Student: The target is a HAD domain-containing protein from Comamonadaceae, possibly just one domain of it: MKTESSPVLFLDFDGVTHPDPCDKDQLFQSLPLIEAVLRRYPGVLVILSTTWRTTHPLDELKDLFSSDIAERVLGGTPLLNLYDLAWYPAPISTRSRQREIEAWLHQNRTLNYPWVAIDDRPWWFESECSNLLVTSAITGFTESDADRLEEMILRRCS

The starting design is a 65-residue minibinder: PNYRRLYDRYGRHRERVYFRLLRQFRRLYAAGDLTPRERRRYLHEIRYYRRKYQVYRRYRRRRRR

Backbone model:
Amino acid sequence: MKTESSPVLFLDFDGVTHPDPCDKDQLFQSLPLIEAVLRRYPGVLVILSTTWRTTHPLDELKDLFSSDIAERVLGGTPLLNLYDLAWYPAPISTRSRQREIEAWLHQNRTLNYPWVAIDDRPWWFESECSNLLVTSAITGFTESDADRLEEMILRRCS
Amino acid sequence: PNYRRLYDRYGRHRERVYFRLLRQFRRLYAAGDLTPRERRRYLHEIRYYRRKYQVYRRYRRRRRR
Repeated sequence: MKTESSPVLFLDFDGVTHPDPCDKDQLFQSLPLIEAVLRRYPGVLVILSTTWRTTHPLDELKDLFSSDIAERVLGGTPLLNLYDLAWYPAPISTRSRQREIEAWLHQNRTLNYPWVAIDDRPWWFESECSNLLVTSAITGFTESDADRLEEMILRRCS
Repeated sequence: PNYRRLYDRYGRHRERVYFRLLRQFRRLYAAGDLTPRERRRYLHEIRYYRRKYQVYRRYRRRRRR
């Protein structure tokens, strides 16, 4: 392959790395499962889509990851004003998280660049968005989600 | 990692987001600046953050002493 490409992973925290709501002791309990998949696919870079990026500097959020994965966490998506999202081609209640992702892709790659998102809020994405792995906020990311994530990554590698 | 400290800070953020959404909604609704779809979106987001705020309030109350 002339260009080796792996998808970018857009990662949410609440309802993904842990149940939401959760007890303090459950916080980030599913992150090791996500990291295990990332270790199998070292070309996948991570961008944070979580609202935690609005209240914590990137360096502090990177410290939540194992050191080998932390260096693959490049940043966060831009934060779009909820009211301004009503201007995007159809002023609808959906796609706000996806629009932040697309803004990041436009700024840093191309809009067509392969990507996967993990999120518990499908109403913030296009209906039946094929790039989105929807978790249950009750459990957070599970072993079954890990199998699905691997499939989604493989389909997007070239 | 100090999950207690991170959780406390995120909890205060959730509180701020919840009340900011409420104020924005009330202002825009009173001004007639929301379409029905935009109104539903605001109400959805307000309910989402209200639940998280209520969980954080219970946690904060348990930290007595």

How does it sit?

Tutor: It has no reliably placed pose. All structures and binding effects here are computed predictions, not experimental measurements.

Student: Take Leu6 to Met in the binder's first helix, with Tyr48 to Ile in its second. Neither has known contacts. Is this mutant a weaker or stronger partner?

Tutor: Much stronger, the prediction suggests, and it becomes the baseline. Met6 nestles against the target's Trp52, His56 and Leu64, with a backbone hydrogen bond to His56. Ile48 meets target Arg121 and Trp123. Each helix plausibly gains a hydrophobic foothold, though neither swap can be credited alone.

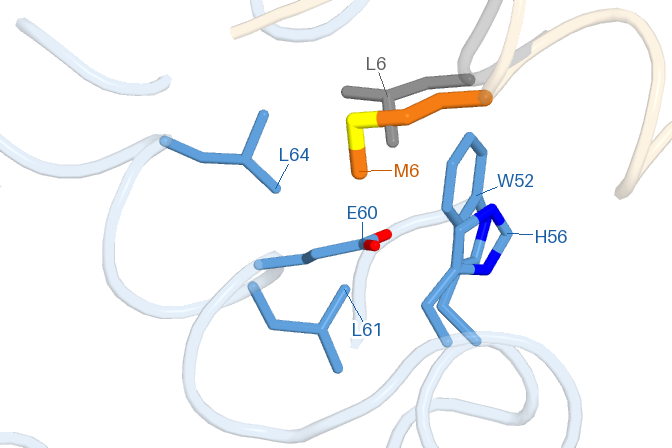
Leu6 to Met near target Trp52, His56 and Leu64, with the old side chain gray, the new orange and target residues blue. The close-ups each come from a single predicted structure, whose polar contacts are dashed; the discussion ignores those that don't recur across predictions.

Student: Next come Tyr3 to Ile, Gln24 to Phe, His44 to Ile and Ile48 to Met. The old residues touch the target's Phe28 and Leu64, Tyr88 and Pro89, Trp123, and Arg121 and Trp123, respectively. Does this hurt?

Tutor: Yes, predicted binding suffers, so the baseline stays. The pose shifts: Ile3 meets target Leu27, Met48 keeps only Arg121, and Phe24 and Ile44 find no steady partner. Contacts formed elsewhere apparently cannot compensate.

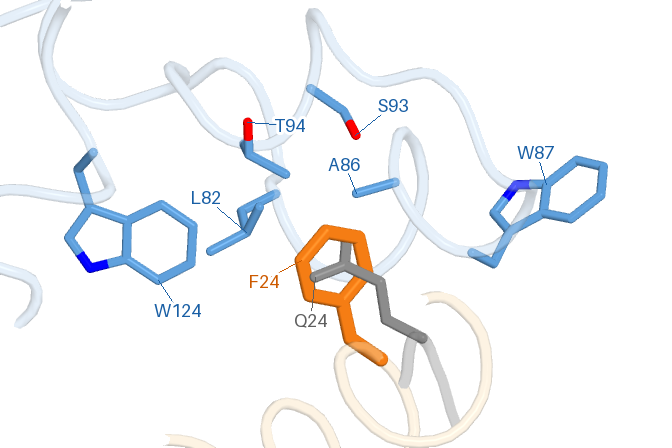
Gln24 to Phe near target Ala86 and Trp87, with the old binder laid onto the new pose.

Student: Summarise the consequence of Glu38 to Trp with Arg58 to Lys, both in the second helix. Glu38 grazes target Ile92; Arg58 has no regular partner.

Tutor: Greatly reduced predicted binding, so both are dropped. The binder no longer has a dependable pose. Bulky tryptophan might crowd the target's Ile92 region, but no contacts are available to confirm that.

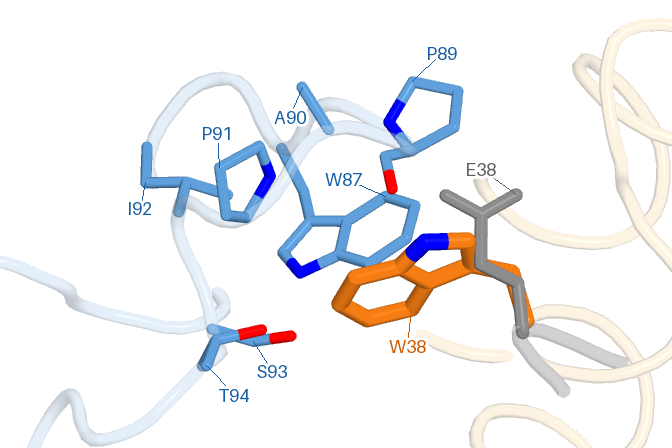
Glu38 to Trp near target Pro91, Ile92 and Ser93.

Student: First-helix Arg9 hydrogen-bonds to the target's Thr55 backbone, touches His56 and salt-bridges Glu60. Would you expect Arg9 to Val to destabilise the complex?

Tutor: No, predicted stability stays about the same, and Arg9 remains. Valine rests on target Thr55 and His56, while binder Met6 picks up Glu60. Packing may offset the lost polar bonds.

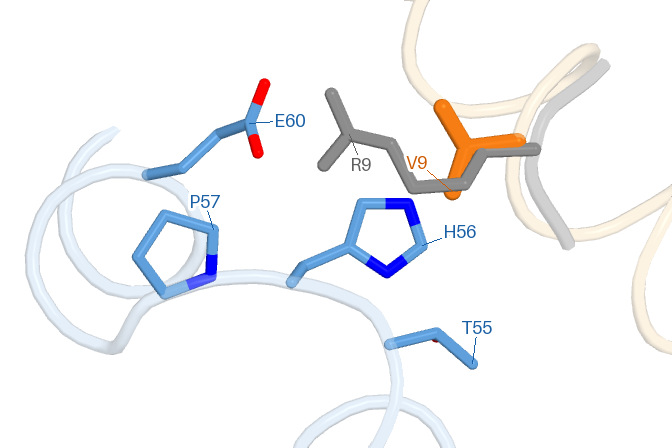
Arg9 to Val near target Thr55, His56 and Glu60.

Student: What's the verdict on Arg58 to Ala, where the arginine holds nothing steadily?

Tutor: No real predicted change, and it isn't kept. Alanine makes no lasting contact either, so the position probably contributes little, although binder Arg62 now pairs with target Asp23.

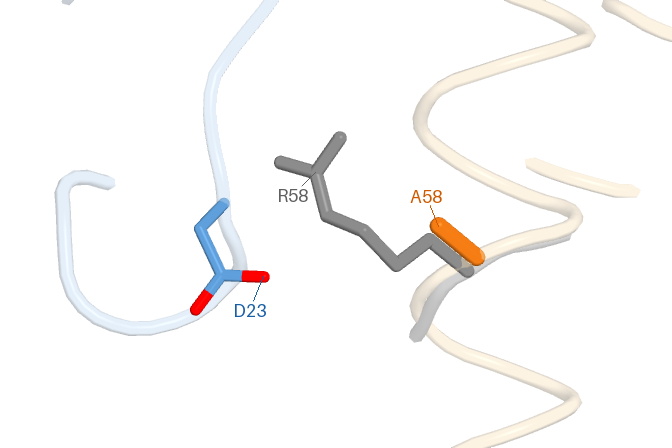
Arg58 to Ala near target Asp23.

Student: Pro1, at the binder's tip, rests on target Leu64. Should Pro1 to Leu keep, gain or lose binding?

Tutor: It is expected to lose binding, so proline stays. Leucine touches target Asp63 as well as Leu64, while binder Gln24 leaves target Tyr88. These contacts don't clearly explain the loss.

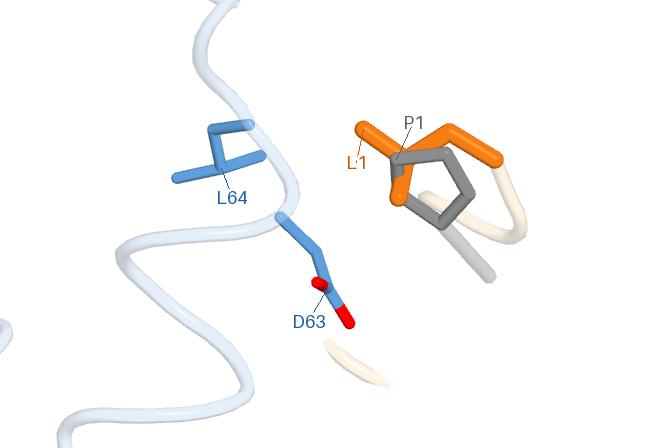
Pro1 to Leu near target Asp63 and Leu64.

Student: First-helix Tyr10 hydrogen-bonds to the target's Asp14 and Thr51, and lies against Asp14 and Trp52. Is Tyr10 to Gln weaker or stronger?

Tutor: Stronger in the prediction, making it the baseline. Glutamine packs against target Trp52 and His56 and hydrogen-bonds to Thr55. Binder Met6 loses its backbone bond, but the slimmer, flexible amide may fit this partly polar patch better than a ring.

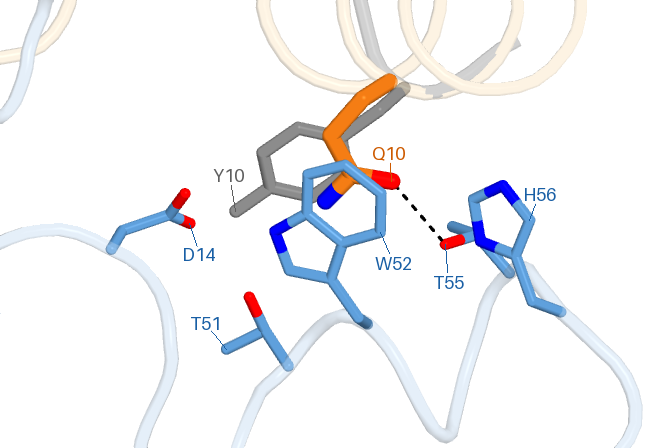
Tyr10 to Gln near target Asp14, Trp52, Thr55 and His56.

Student: Second-helix Lys52 salt-bridges target Asp20, close to the target's positive Arg121. Before I order Lys52 to Arg, does it hurt?

Tutor: No, it is predicted to help, and joins the baseline. Arginine bridges both Asp14 and Asp20 on the target, with Arg121 still nearby, while binder Arg14 gives up Asp20. Its broad guanidinium group probably spans the acids better than lysine's compact amine.

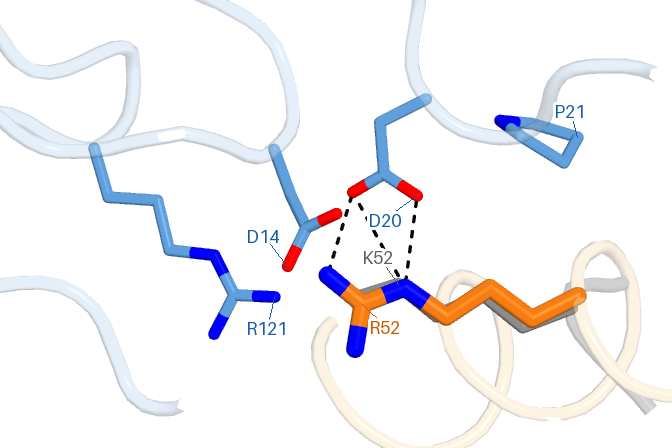
Lys52 to Arg near target Asp14, Asp20 and Arg121.

Student: Leu34, in the loop between the binder's helices, just brushes target Ile92. What follows from Leu34 to Trp?

Tutor: Essentially unaltered predicted binding, so leucine stays. Tryptophan finds no stable contact, and binder Leu21 leaves target Pro91. This position seems too peripheral to use extra bulk.

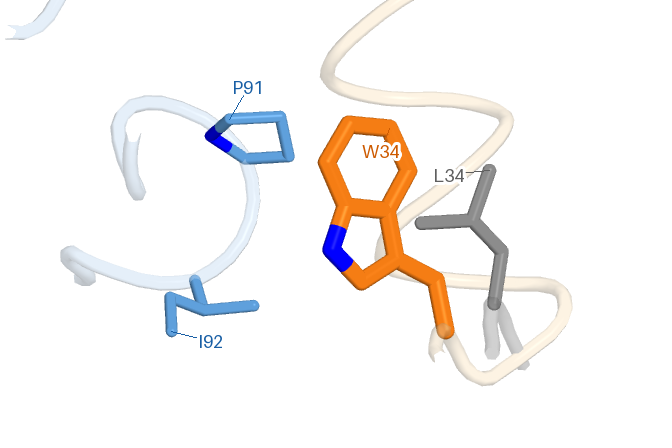
Leu34 to Trp near target Pro91 and Ile92.

Student: Second-helix Arg41 leans on target Trp123, and Arg52 holds those aspartates. Would Arg41 to Phe with Arg52 to Lys destabilise the complex?

Tutor: Yes, the modelled complex is less stable, and both arginines stay. Phe41 reaches target Ile92, Trp123 and Trp124, but binder Leu21, Tyr42 and Glu45 all leave target Pro91. Lys52 bridges only Asp20. Undoing the earlier gain probably contributes, so phenylalanine's own effect is unclear.

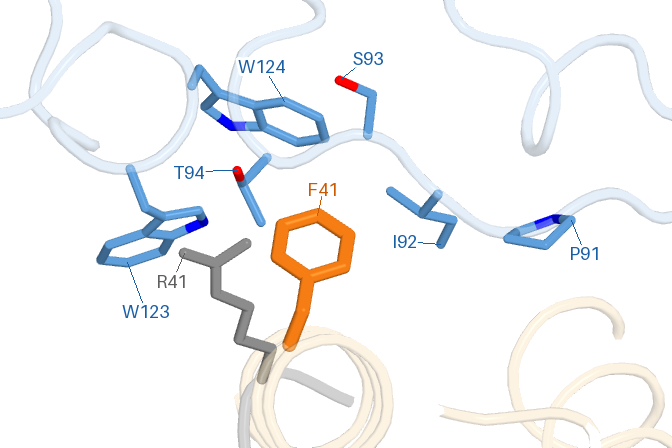
Arg41 to Phe near target Ile92, Trp123 and Trp124.

Student: And the verdict on Tyr3 to Ile with Tyr49 to His? Tyr3 touches target Phe28 and Leu64; second-helix Tyr49 has no consistent partner.

Tutor: Little predicted difference, so neither is kept. Ile3 meets target Leu27 and Phe28, and His49 reaches Tyr88. These may balance losses elsewhere: binder Ile48 leaves target Arg121, and binder Arg52 releases target Asp14.

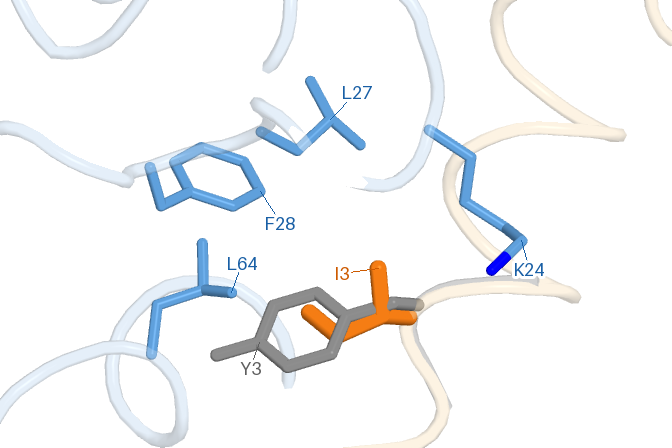
Tyr3 to Ile near target Leu27, Phe28 and Leu64.

Student: Binder Arg14, in the first helix, salt-bridges target Asp14. Binder Glu45, in the second, pairs with target Arg121 and touches Pro91. Do Arg14 to Ile and Glu45 to Asn keep, gain or lose binding?

Tutor: They are expected to keep it, and the baseline stands. Neither replacement holds the target steadily. Those salt bridges may earn little after the cost of shedding water, or new contacts from binder Met6 and Arg52 may compensate.

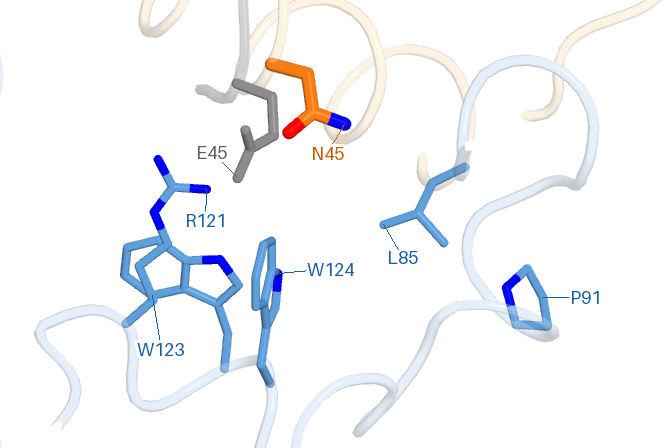
Glu45 to Asn near target Pro91 and Arg121.

Student: First-helix Tyr7 hydrogen-bonds to the target's Cys22 backbone and lies on Asp23, Lys24 and Leu27. His44 touches target Trp123. Is Tyr7 to Phe with His44 to Met weaker or stronger?

Tutor: Apparently neither, as modelled, so both are left out. Phe7 loses the hydrogen bond but preserves the packing, and Met44 still meets target Trp123. The tyrosine hydroxyl looks dispensable.

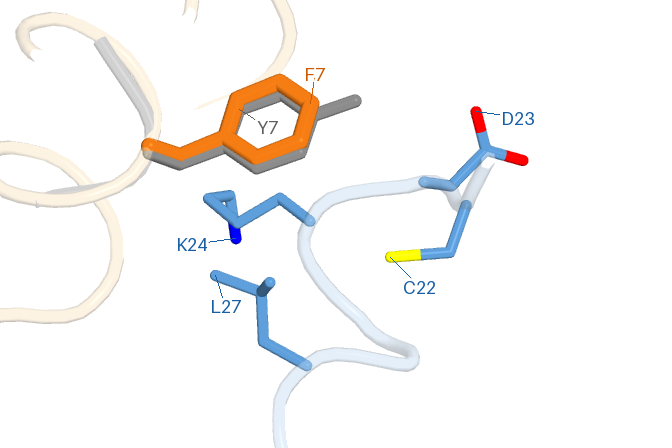
Tyr7 to Phe near target Cys22, Asp23, Lys24 and Leu27.

Student: Now Glu38 to Gln, Arg39 to Thr, His44 to Arg and Tyr59 to Trp, all in the second helix. Glu38 touches target Ile92, His44 Trp123, and Tyr59 Lys24; Arg39 has no steady partner. Does binding suffer?

Tutor: No, predicted binding improves, and all four enter the baseline. The replacements keep the same partners, Thr39 remains free, and binder Arg62 gains a salt bridge to target Asp23. Arginine against tryptophan, and tryptophan against lysine, could favor cation–aromatic attraction, but no swap is isolated.

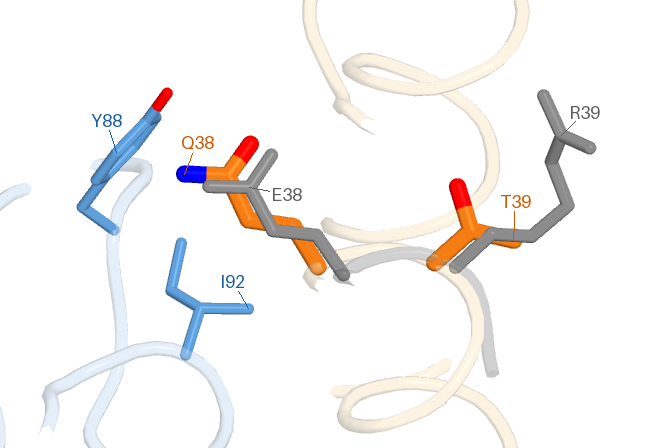
Glu38 to Gln and Arg39 to Thr near target Tyr88 and Ile92.

Student: Summarise Tyr3 to Leu, replacing the ring against target Phe28 and Leu64.

Tutor: Predicted binding is about unchanged, and tyrosine stays. Leucine keeps only target Phe28. Together with the neutral mutant containing Ile3, this suggests a hydrophobic side chain suffices.

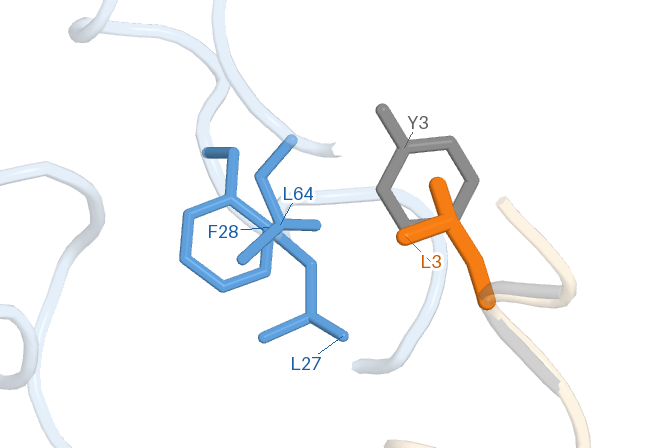
Tyr3 to Leu near target Leu27, Phe28 and Leu64.

Student: In the first helix, Arg4 rests on target Lys24, and Leu28 skims target Trp87 and Tyr88. Would Arg4 to Ala with Leu28 to Phe destabilise the complex?

Tutor: No, computed stability is much the same, so neither is adopted. Ala4 hardly reaches target Lys24, while Phe28 settles against Trp87. The changes may cancel, or both may matter little.

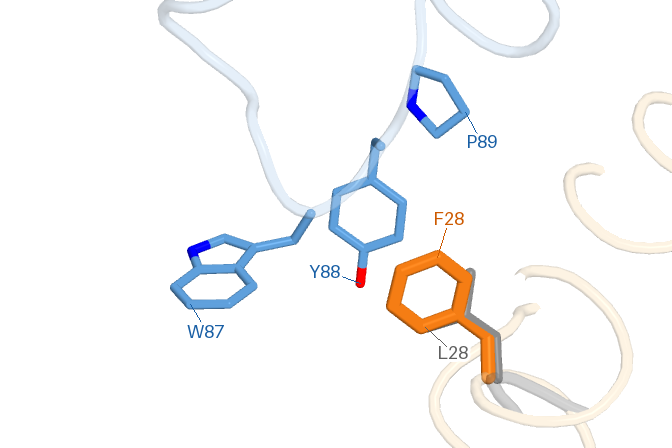
Leu28 to Phe near target Trp87, Tyr88 and Pro89.

Student: Which design is best overall?

Tutor: The one carrying Met6, Gln10, Gln38, Thr39, Arg44, Ile48, Arg52 and Trp59. It has a confident modelled interface and far better predicted binding than the start: PNYRRMYDRQGRHRERVYFRLLRQFRRLYAAGDLTPRQTRRYLREIRIYRRRYQVYRRWRRRRRR

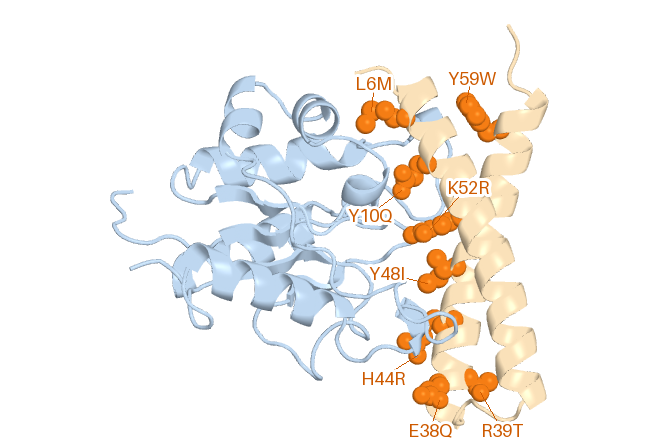
The whole final complex, with the target pale blue, the binder pale orange and side chains that differ from the start as orange spheres.

Student: So what does this target want from a binder?

Tutor: On the binder's first helix, the predictions favor hydrophobic Met6 against the target's Trp52, His56 and Leu64, beside polar Gln10 bonding to target Thr55. A hydrophobic residue at binder position 3 covers target Phe28, and a ring at 7 covers target Lys24 and Leu27.

On the second helix, they favor Arg52 at the target's Asp14 and Asp20. Ile48 against target Arg121, Gln38 against Ile92, Arg44 against Trp123 and Trp59 against Lys24 also feature, though each arrived with other swaps. The salt bridges from binder positions 9, 14 and 45 appear negotiable.

They argue against leucine at binder position 1, tyrosine at 10 and lysine at 52. Be wary, too, of Trp38, Phe41 and the hydrophobic set containing Phe24, each seen only in combination. More contact alone does not ensure better predicted binding.